# Tuning a minibinder against a bacterial short-chain dehydrogenase-reductase

The target is a bacterial short-chain dehydrogenase-reductase protein, or possibly one domain of it.

Target sequence: MSQEKHDLGREYYKKVYADTLPEMPERGKFAFFDYMLETLFGTLWADEESLSIRDRRLVILGVIMSVGSNDLFSIQARAALMNKELSLKELEQIIITGTQYCGYPKVAAFNAILKELMDEFPENK

Starting 74-residue binder: SPANDADAFELMKFLFEALMEARKRGGTPALKDEVYARAKKRFPKFEDNDLKLFFIFIHPLSALQPDSLRAALQ

The predicted pose of the binder on its target:
Amino acid sequence: MSQEKHDLGREYYKKVYADTLPEMPERGKFAFFDYMLETLFGTLWADEESLSIRDRRLVILGVIMSVGSNDLFSIQARAALMNKELSLKELEQIIITGTQYCGYPKVAAFNAILKELMDEFPENK
Amino acid sequence: SPANDADAFELMKFLFEALMEARKRGGTPALKDEVYARAKKRFPKFEDNDLKLFFIFIHPLSALQPDSLRAALQ
């Protein structure tokens, strides 16, 4: 694991979440976050050439809807809107698509989150 | 650091088990707030920022692969 990968990971952590999440701990404080920064963000997310941030987020949103994590859906959807990767119309279509494949009970709360985001981002149409 | 990692392991184990239990009871915002409050009380040495990060990132892991994560945290 390298300082270069760690620094790149910290850059992508901020980029992927549109700088909306708390600062990651300094390198060496917790191995859990060091590894997450260097591999998940500094290797996987940073490889935009293989798959763009937008396309990776679409995959993650599908996974999130399948497992029914409301908190993570809100975090990812907000970042996508702030980064202008997705529109509110696209998020609505993502939820509709997810409903067809994941089933209504798992995605029911995501419509409530979308309505909340519509109030927060009135200019994203 | 090894000392911080040992403390982090205990916190992650607590969060994983408590969030799995909360999910079985409906996974409501109130239940998750209760888990966070219990974690803060049980592990007062963690800075609020660090505790919040563990709470954010362990919760998705417990939802995605609970059996695999549970085995890894034993």

The site on the target combines a loop (Leu21 to Phe30), a hydrophobic helical surface (Tyr13, Tyr17, Phe32, Phe33, Met36) and a patch around Val67, Asp71 and Leu72. All structures and effects here are computational predictions, not measurements. Below, target residues are labelled as such, and all others belong to the binder. The starting design is the current lead until a variant improves on it.

## Step 1

The mutations are Glu47 to Trp, Leu53 to Val and Phe57 to Ile. Loop residue Glu47 forms a salt bridge with target Lys29. In helix 3, Leu53 rests against target Pro22, Met24, Pro25 and Phe33, and Phe57 against target Tyr13, Tyr17, Met24 and Met36. Once these mutations are introduced, the predicted interaction weakens sharply.

Trp47 only grazes target Lys29, Val53 loses target Pro25, and Ile57 shifts from the tyrosines toward target Phe32 and Phe33. The lost charge pair and the shorter hydrophobic side chains may both contribute.

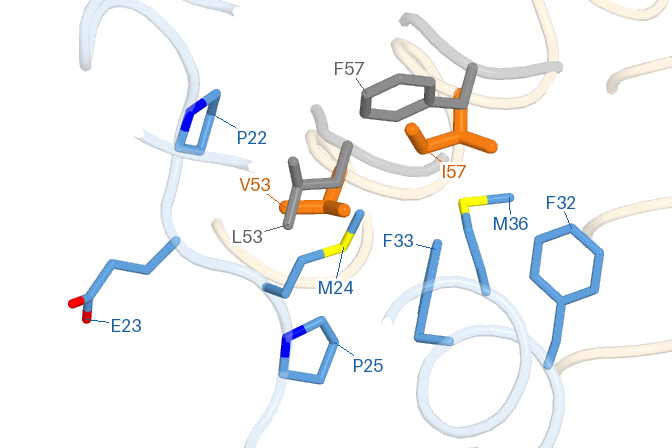
Phe57 to Ile and Leu53 to Val (old side chains gray, new orange) beside target Pro22, Met24, Phe33 and Met36 (blue). Dashes in these pictures mark polar contacts in a single prediction; the text follows the consensus of the predictions, so the two can differ.

## Step 2

Asn4 to Leu joins Glu47 to His and Phe57 to Met. Asn4, in helix 1, hydrogen-bonds to the backbone of target Lys29 and touches target Phe30. Once these changes are made, the binder is expected to grip more loosely than the current lead.

Leu4 packs there without the hydrogen bond, His47 makes no lasting contact, and Met57 keeps only target Met36. Any of these losses could matter.

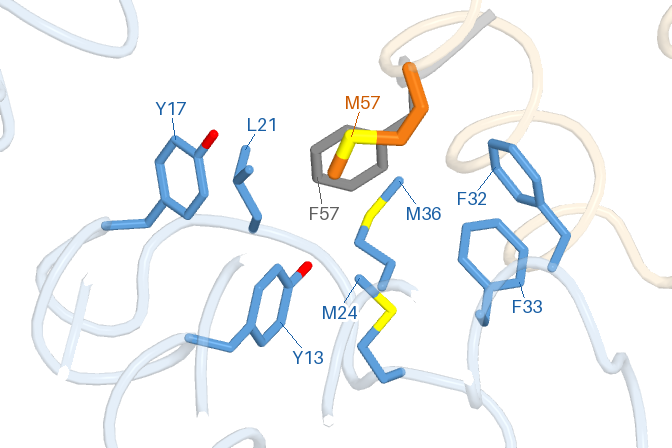
Phe57 to Met among target Tyr13, Tyr17, Met24 and Met36.

## Step 3

Phe57 to Met now comes with His59 to Gln, at a helix 3 position that skims target Ser69 and Asp71. In this variant, the modelled interaction is essentially preserved, and the current lead stays.

Gln59 remains peripheral, and Met57 again reaches only target Met36. Flexible, hydrophobic methionine seems tolerable here, which points toward position 4 or 47 for the loss in step 2.

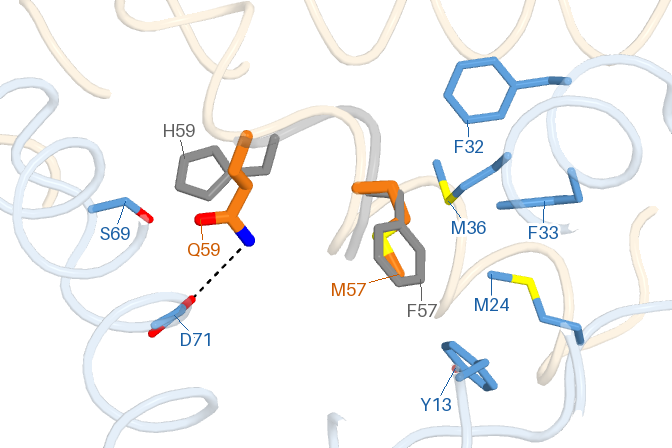
Phe57 to Met and His59 to Gln, with target Met36, Ser69 and Asp71.

## Step 4

Met12 to Val alters a helix 1 contact with target Phe32, and Lys32 to His alters a loop residue salt-bridged to target Asp71. The model estimates little change in binding, and neither mutation is kept.

Neither new side chain holds a contact, suggesting that both original interactions are dispensable, although opposing effects could cancel.

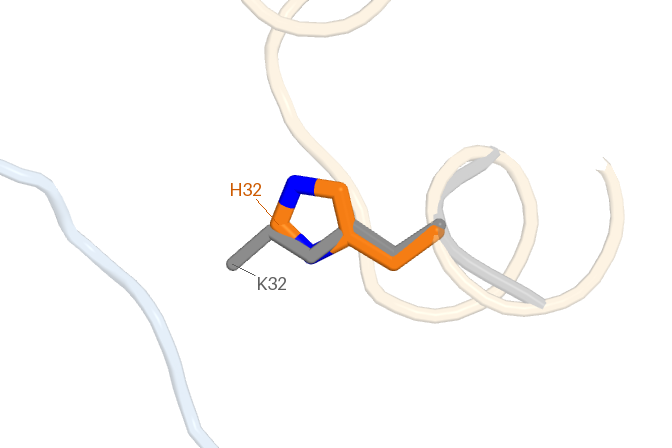
Lys32 to His, with the old binder overlaid on the new pose.

## Step 5

The mutations are Ala8 to Leu, Leu53 to Phe and Leu61 to Phe. Ala8, in helix 1, touches target Phe30; in helix 3, Leu53 meets the target loop and Leu61 meets target Phe32. The binder bearing them is predicted to stick far worse than the current lead.

No reliable bound arrangement emerges. All three side chains grow, so crowding is plausible, but no single one can be blamed.

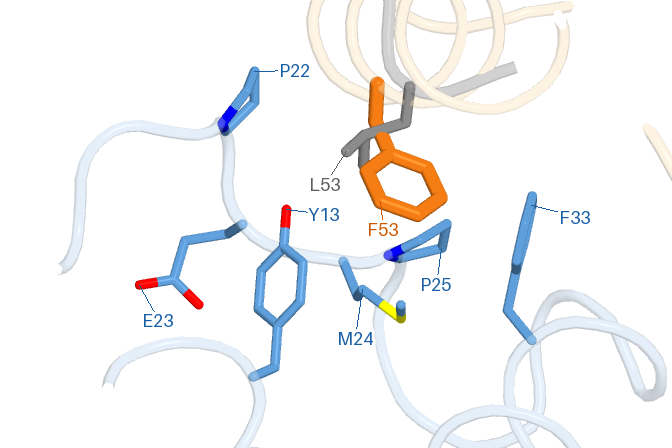
Leu53 to Phe near target Pro22, Met24, Pro25 and Phe33.

## Step 6

Lys32 to Arg accompanies Phe54 to Ala and Leu64 to Met. In helix 3, Phe54 nestles among target Phe30, Phe32 and Phe33, while Leu64 touches target Val63 and Val67. For this binder, computed association is strongly disfavored relative to the current lead.

Arg32 keeps the salt bridge, Ala54 scarcely reaches target Phe33, and Met64 disengages. Emptying the aromatic cluster is a likely cause, though it is not isolated.

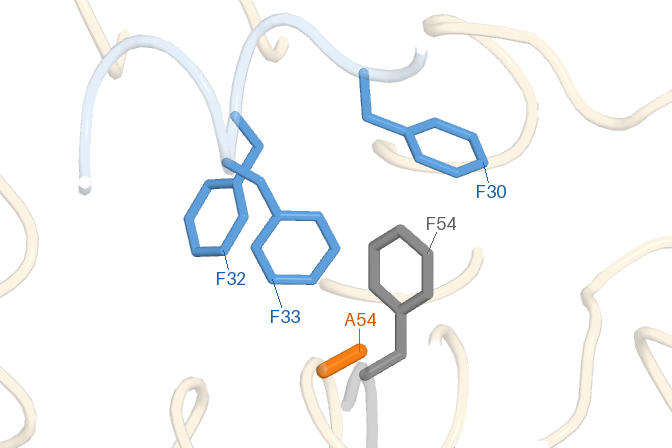
Phe54 to Ala facing target Phe30, Phe32 and Phe33.

## Step 7

Ala63 to Leu enlarges a helix 3 residue that touches target Val67. Once it is introduced, the predicted interaction persists about unaltered, and alanine stays.

Leu63 also reaches target Ser69, apparently to little benefit. Ser1 and Asn4 lose hydrogen bonds to the target loop without an evident net cost.

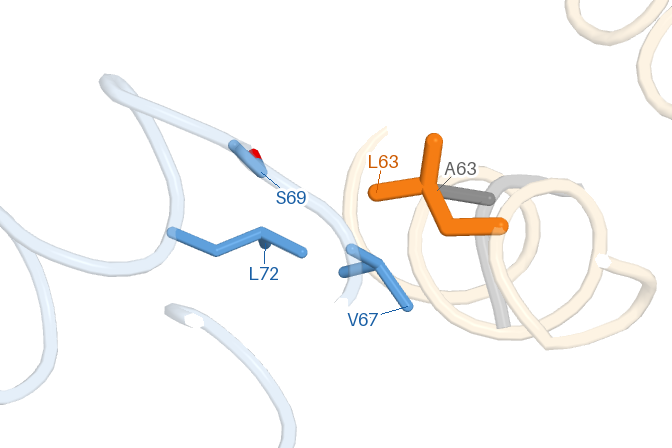
Ala63 to Leu beside target Val67, Ser69 and Leu72.

## Step 8

Phe54 to Gln changes the residue in the aromatic cluster, and Ile56 to Arg changes a helix 3 contact with target Leu21 and Pro22. Once both are made, the binder is expected to grip far more loosely than the current lead.

Its placement on the target becomes uncertain. Burying polar or charged groups against these nonpolar surfaces is probably costly.

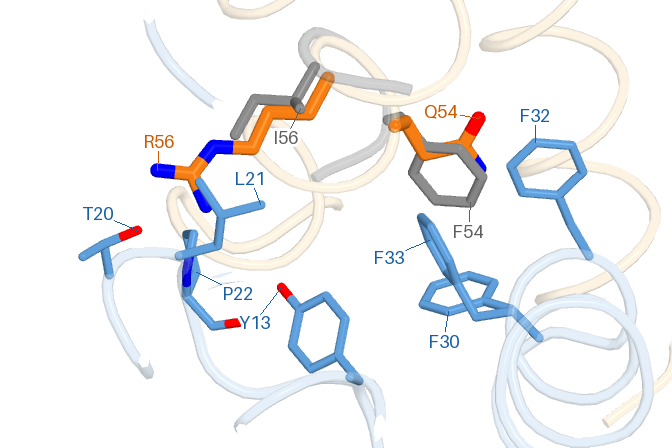
Phe54 to Gln and Ile56 to Arg, overlaid on the earlier pose, with target Leu21, Pro22, Phe30, Phe32 and Phe33.

## Step 9

The mutations are Arg23 to Gln, Lys32 to Asn and Ala63 to Val. Arg23, in helix 1, hydrogen-bonds to the backbone of target Val67, the residue Ala63 touches, and Lys32 pairs with target Asp71. In this variant, the modelled interaction is strengthened, making it the current lead.

Gln23 and Asn32 give up those polar contacts, while Val63 spans target Val67 and Leu72. Added hydrophobic packing may help, but the three effects are not separated here.

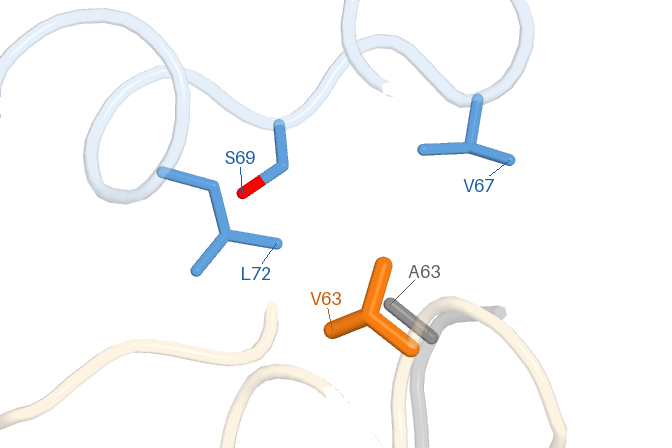
Ala63 to Val beside target Val67, Ser69 and Leu72.

## Step 10

Phe54 to Tyr adds a hydroxyl to the ring lying among target Phe30, Phe32 and Phe33. The model estimates that this greatly diminishes binding.

Tyr54 keeps the same neighbors, and the contacts lost at Ser1 and Asn4 also vanish in neutral step 7. The likelier problem is a hydroxyl with too little room or no partner in a nonpolar pocket.

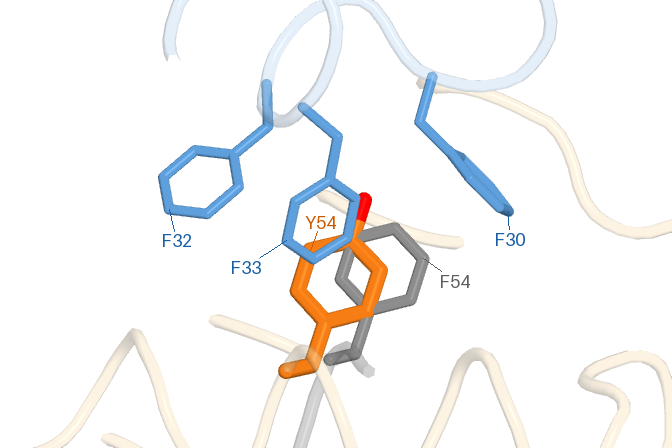
Phe54 to Tyr among target Phe30, Phe32 and Phe33.

## Step 11

Glu34 to Asp and Ala37 to Gln change helix 2 residues that have no stable contact with the target. The binder bearing both is predicted to stick better than the current lead, and replaces it.

Neither new residue engages the target, so the contacts do not explain the gain.

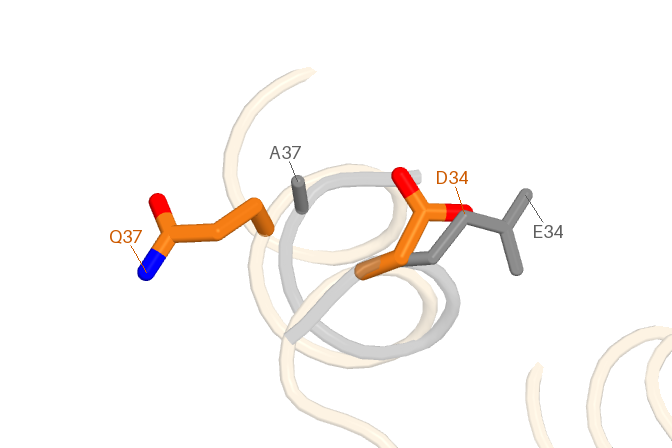
Glu34 to Asp and Ala37 to Gln on the binder.

## Step 12

Val63 to Ser replaces a side chain now resting on target Leu72. For the binder carrying it, computed association is heavily disfavored relative to the current lead.

Ser63 loses touch with the target, and Leu31 lets go of target Asp71. Together with the alanine, leucine and valine variants, this suggests that position 63 needs a nonpolar group.

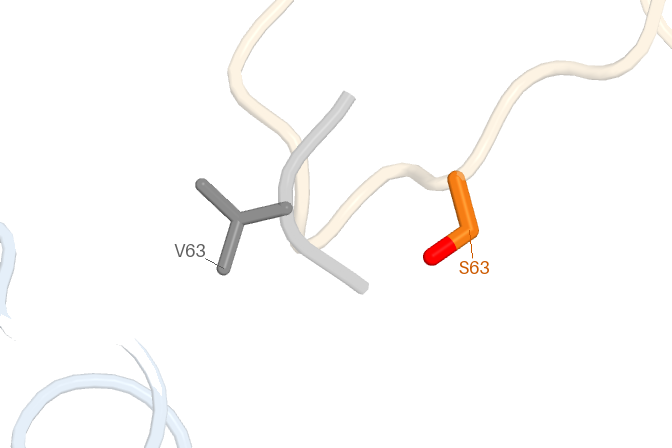
Val63 to Ser, with the old binder overlaid on the new pose.

## Step 13

Asn32 to Lys returns the starting residue to a loop position currently free of target contacts. Once it is introduced, the predicted interaction weakens.

The salt bridge with target Asp71 does re-form, but may not repay the cost of desolvating and ordering the lysine. Replacing Lys32 therefore probably contributes to the gain in step 9.

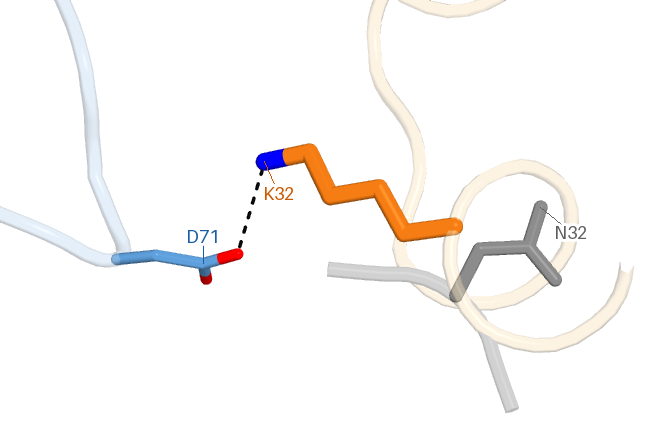
Asn32 to Lys beside target Asp71.

## Step 14

Pro60 to Ser changes a helix 3 residue lying against target Leu72. Once it is made, the binder is expected to grip more tightly, and it becomes the current lead.

Ser60 only brushes target Leu72, Leu64 leaves target Val67, and Asp5 gains packing on target Ala31. These shifts do not clearly explain the gain; removing proline may let the helix settle more favorably.

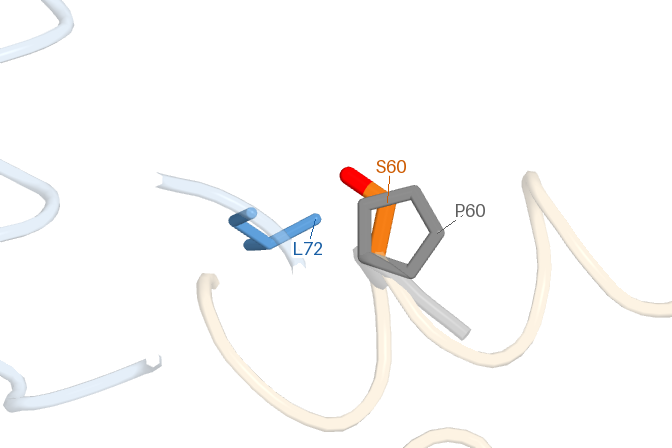
Pro60 to Ser beside target Leu72.

## Step 15

Ala8 to Glu replaces the methyl group that sits against target Phe30. In this variant, the modelled interaction is weakened.

Glu8 keeps that contact and hydrogen-bonds to the backbone of target Phe32, but Asn4 and Asp5 lose their own bonds to the target backbone. The longer, charged side chain may displace the start of helix 1.

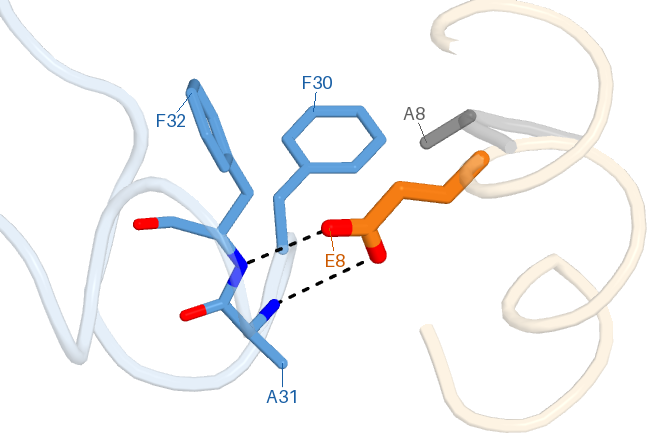
Ala8 to Glu near target Phe30, Ala31 and Phe32.

## Step 16

The mutations are Asp5 to Glu, Asp50 to Asn and Leu53 to Ala. Asp5 hydrogen-bonds to the backbone of target Ala31, Asp50 in helix 3 pairs with target Lys29, and Leu53 lines the target loop. The model estimates diminished binding.

Glu5 keeps its contacts, but both salt bridges to target Lys29 disappear, including that from Glu47, and Ala53 reaches only target Phe33. Lost charge pairing, lost packing or both may be responsible.

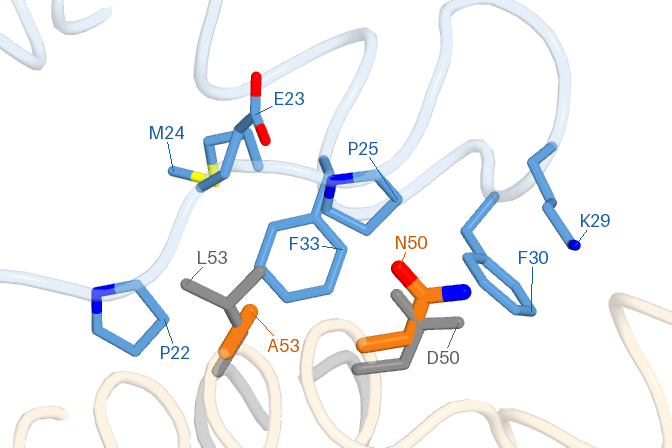
Leu53 to Ala and Asp50 to Asn, with target Pro22, Pro25, Lys29 and Phe33.

## What this target wants from a binder

The best design comes from step 14 and is predicted to bind far better than the start. It carries Arg23 to Gln, Lys32 to Asn, Glu34 to Asp, Ala37 to Gln, Pro60 to Ser and Ala63 to Val.

Final sequence: SPANDADAFELMKFLFEALMEAQKRGGTPALNDDVYQRAKKRFPKFEDNDLKLFFIFIHSLSVLQPDSLRAALQ

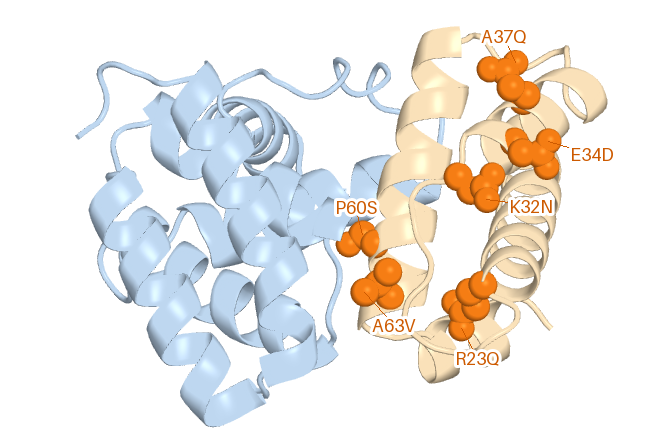
The final complex, with the target pale blue, the binder pale orange and the mutated side chains as orange spheres.

The predictions favor a hydrophobic face on helix 3. The clearest preferences are phenylalanine at 54, among target Phe30, Phe32 and Phe33, and a nonpolar residue such as valine at 63, against target Leu72. Combined mutations suggest, less firmly, leucine at 53, phenylalanine or methionine at 57, and acidic residues at 47 and 50 facing target Lys29.

Around this core, the predictions favor a small alanine at 8, asparagine over lysine at 32, serine over proline at 60, and Asp34 together with Gln37. They argue against hydroxyl groups at 54 or 63, against enlarging several packed residues at once, and against assuming that an extra salt bridge or hydrogen bond will help.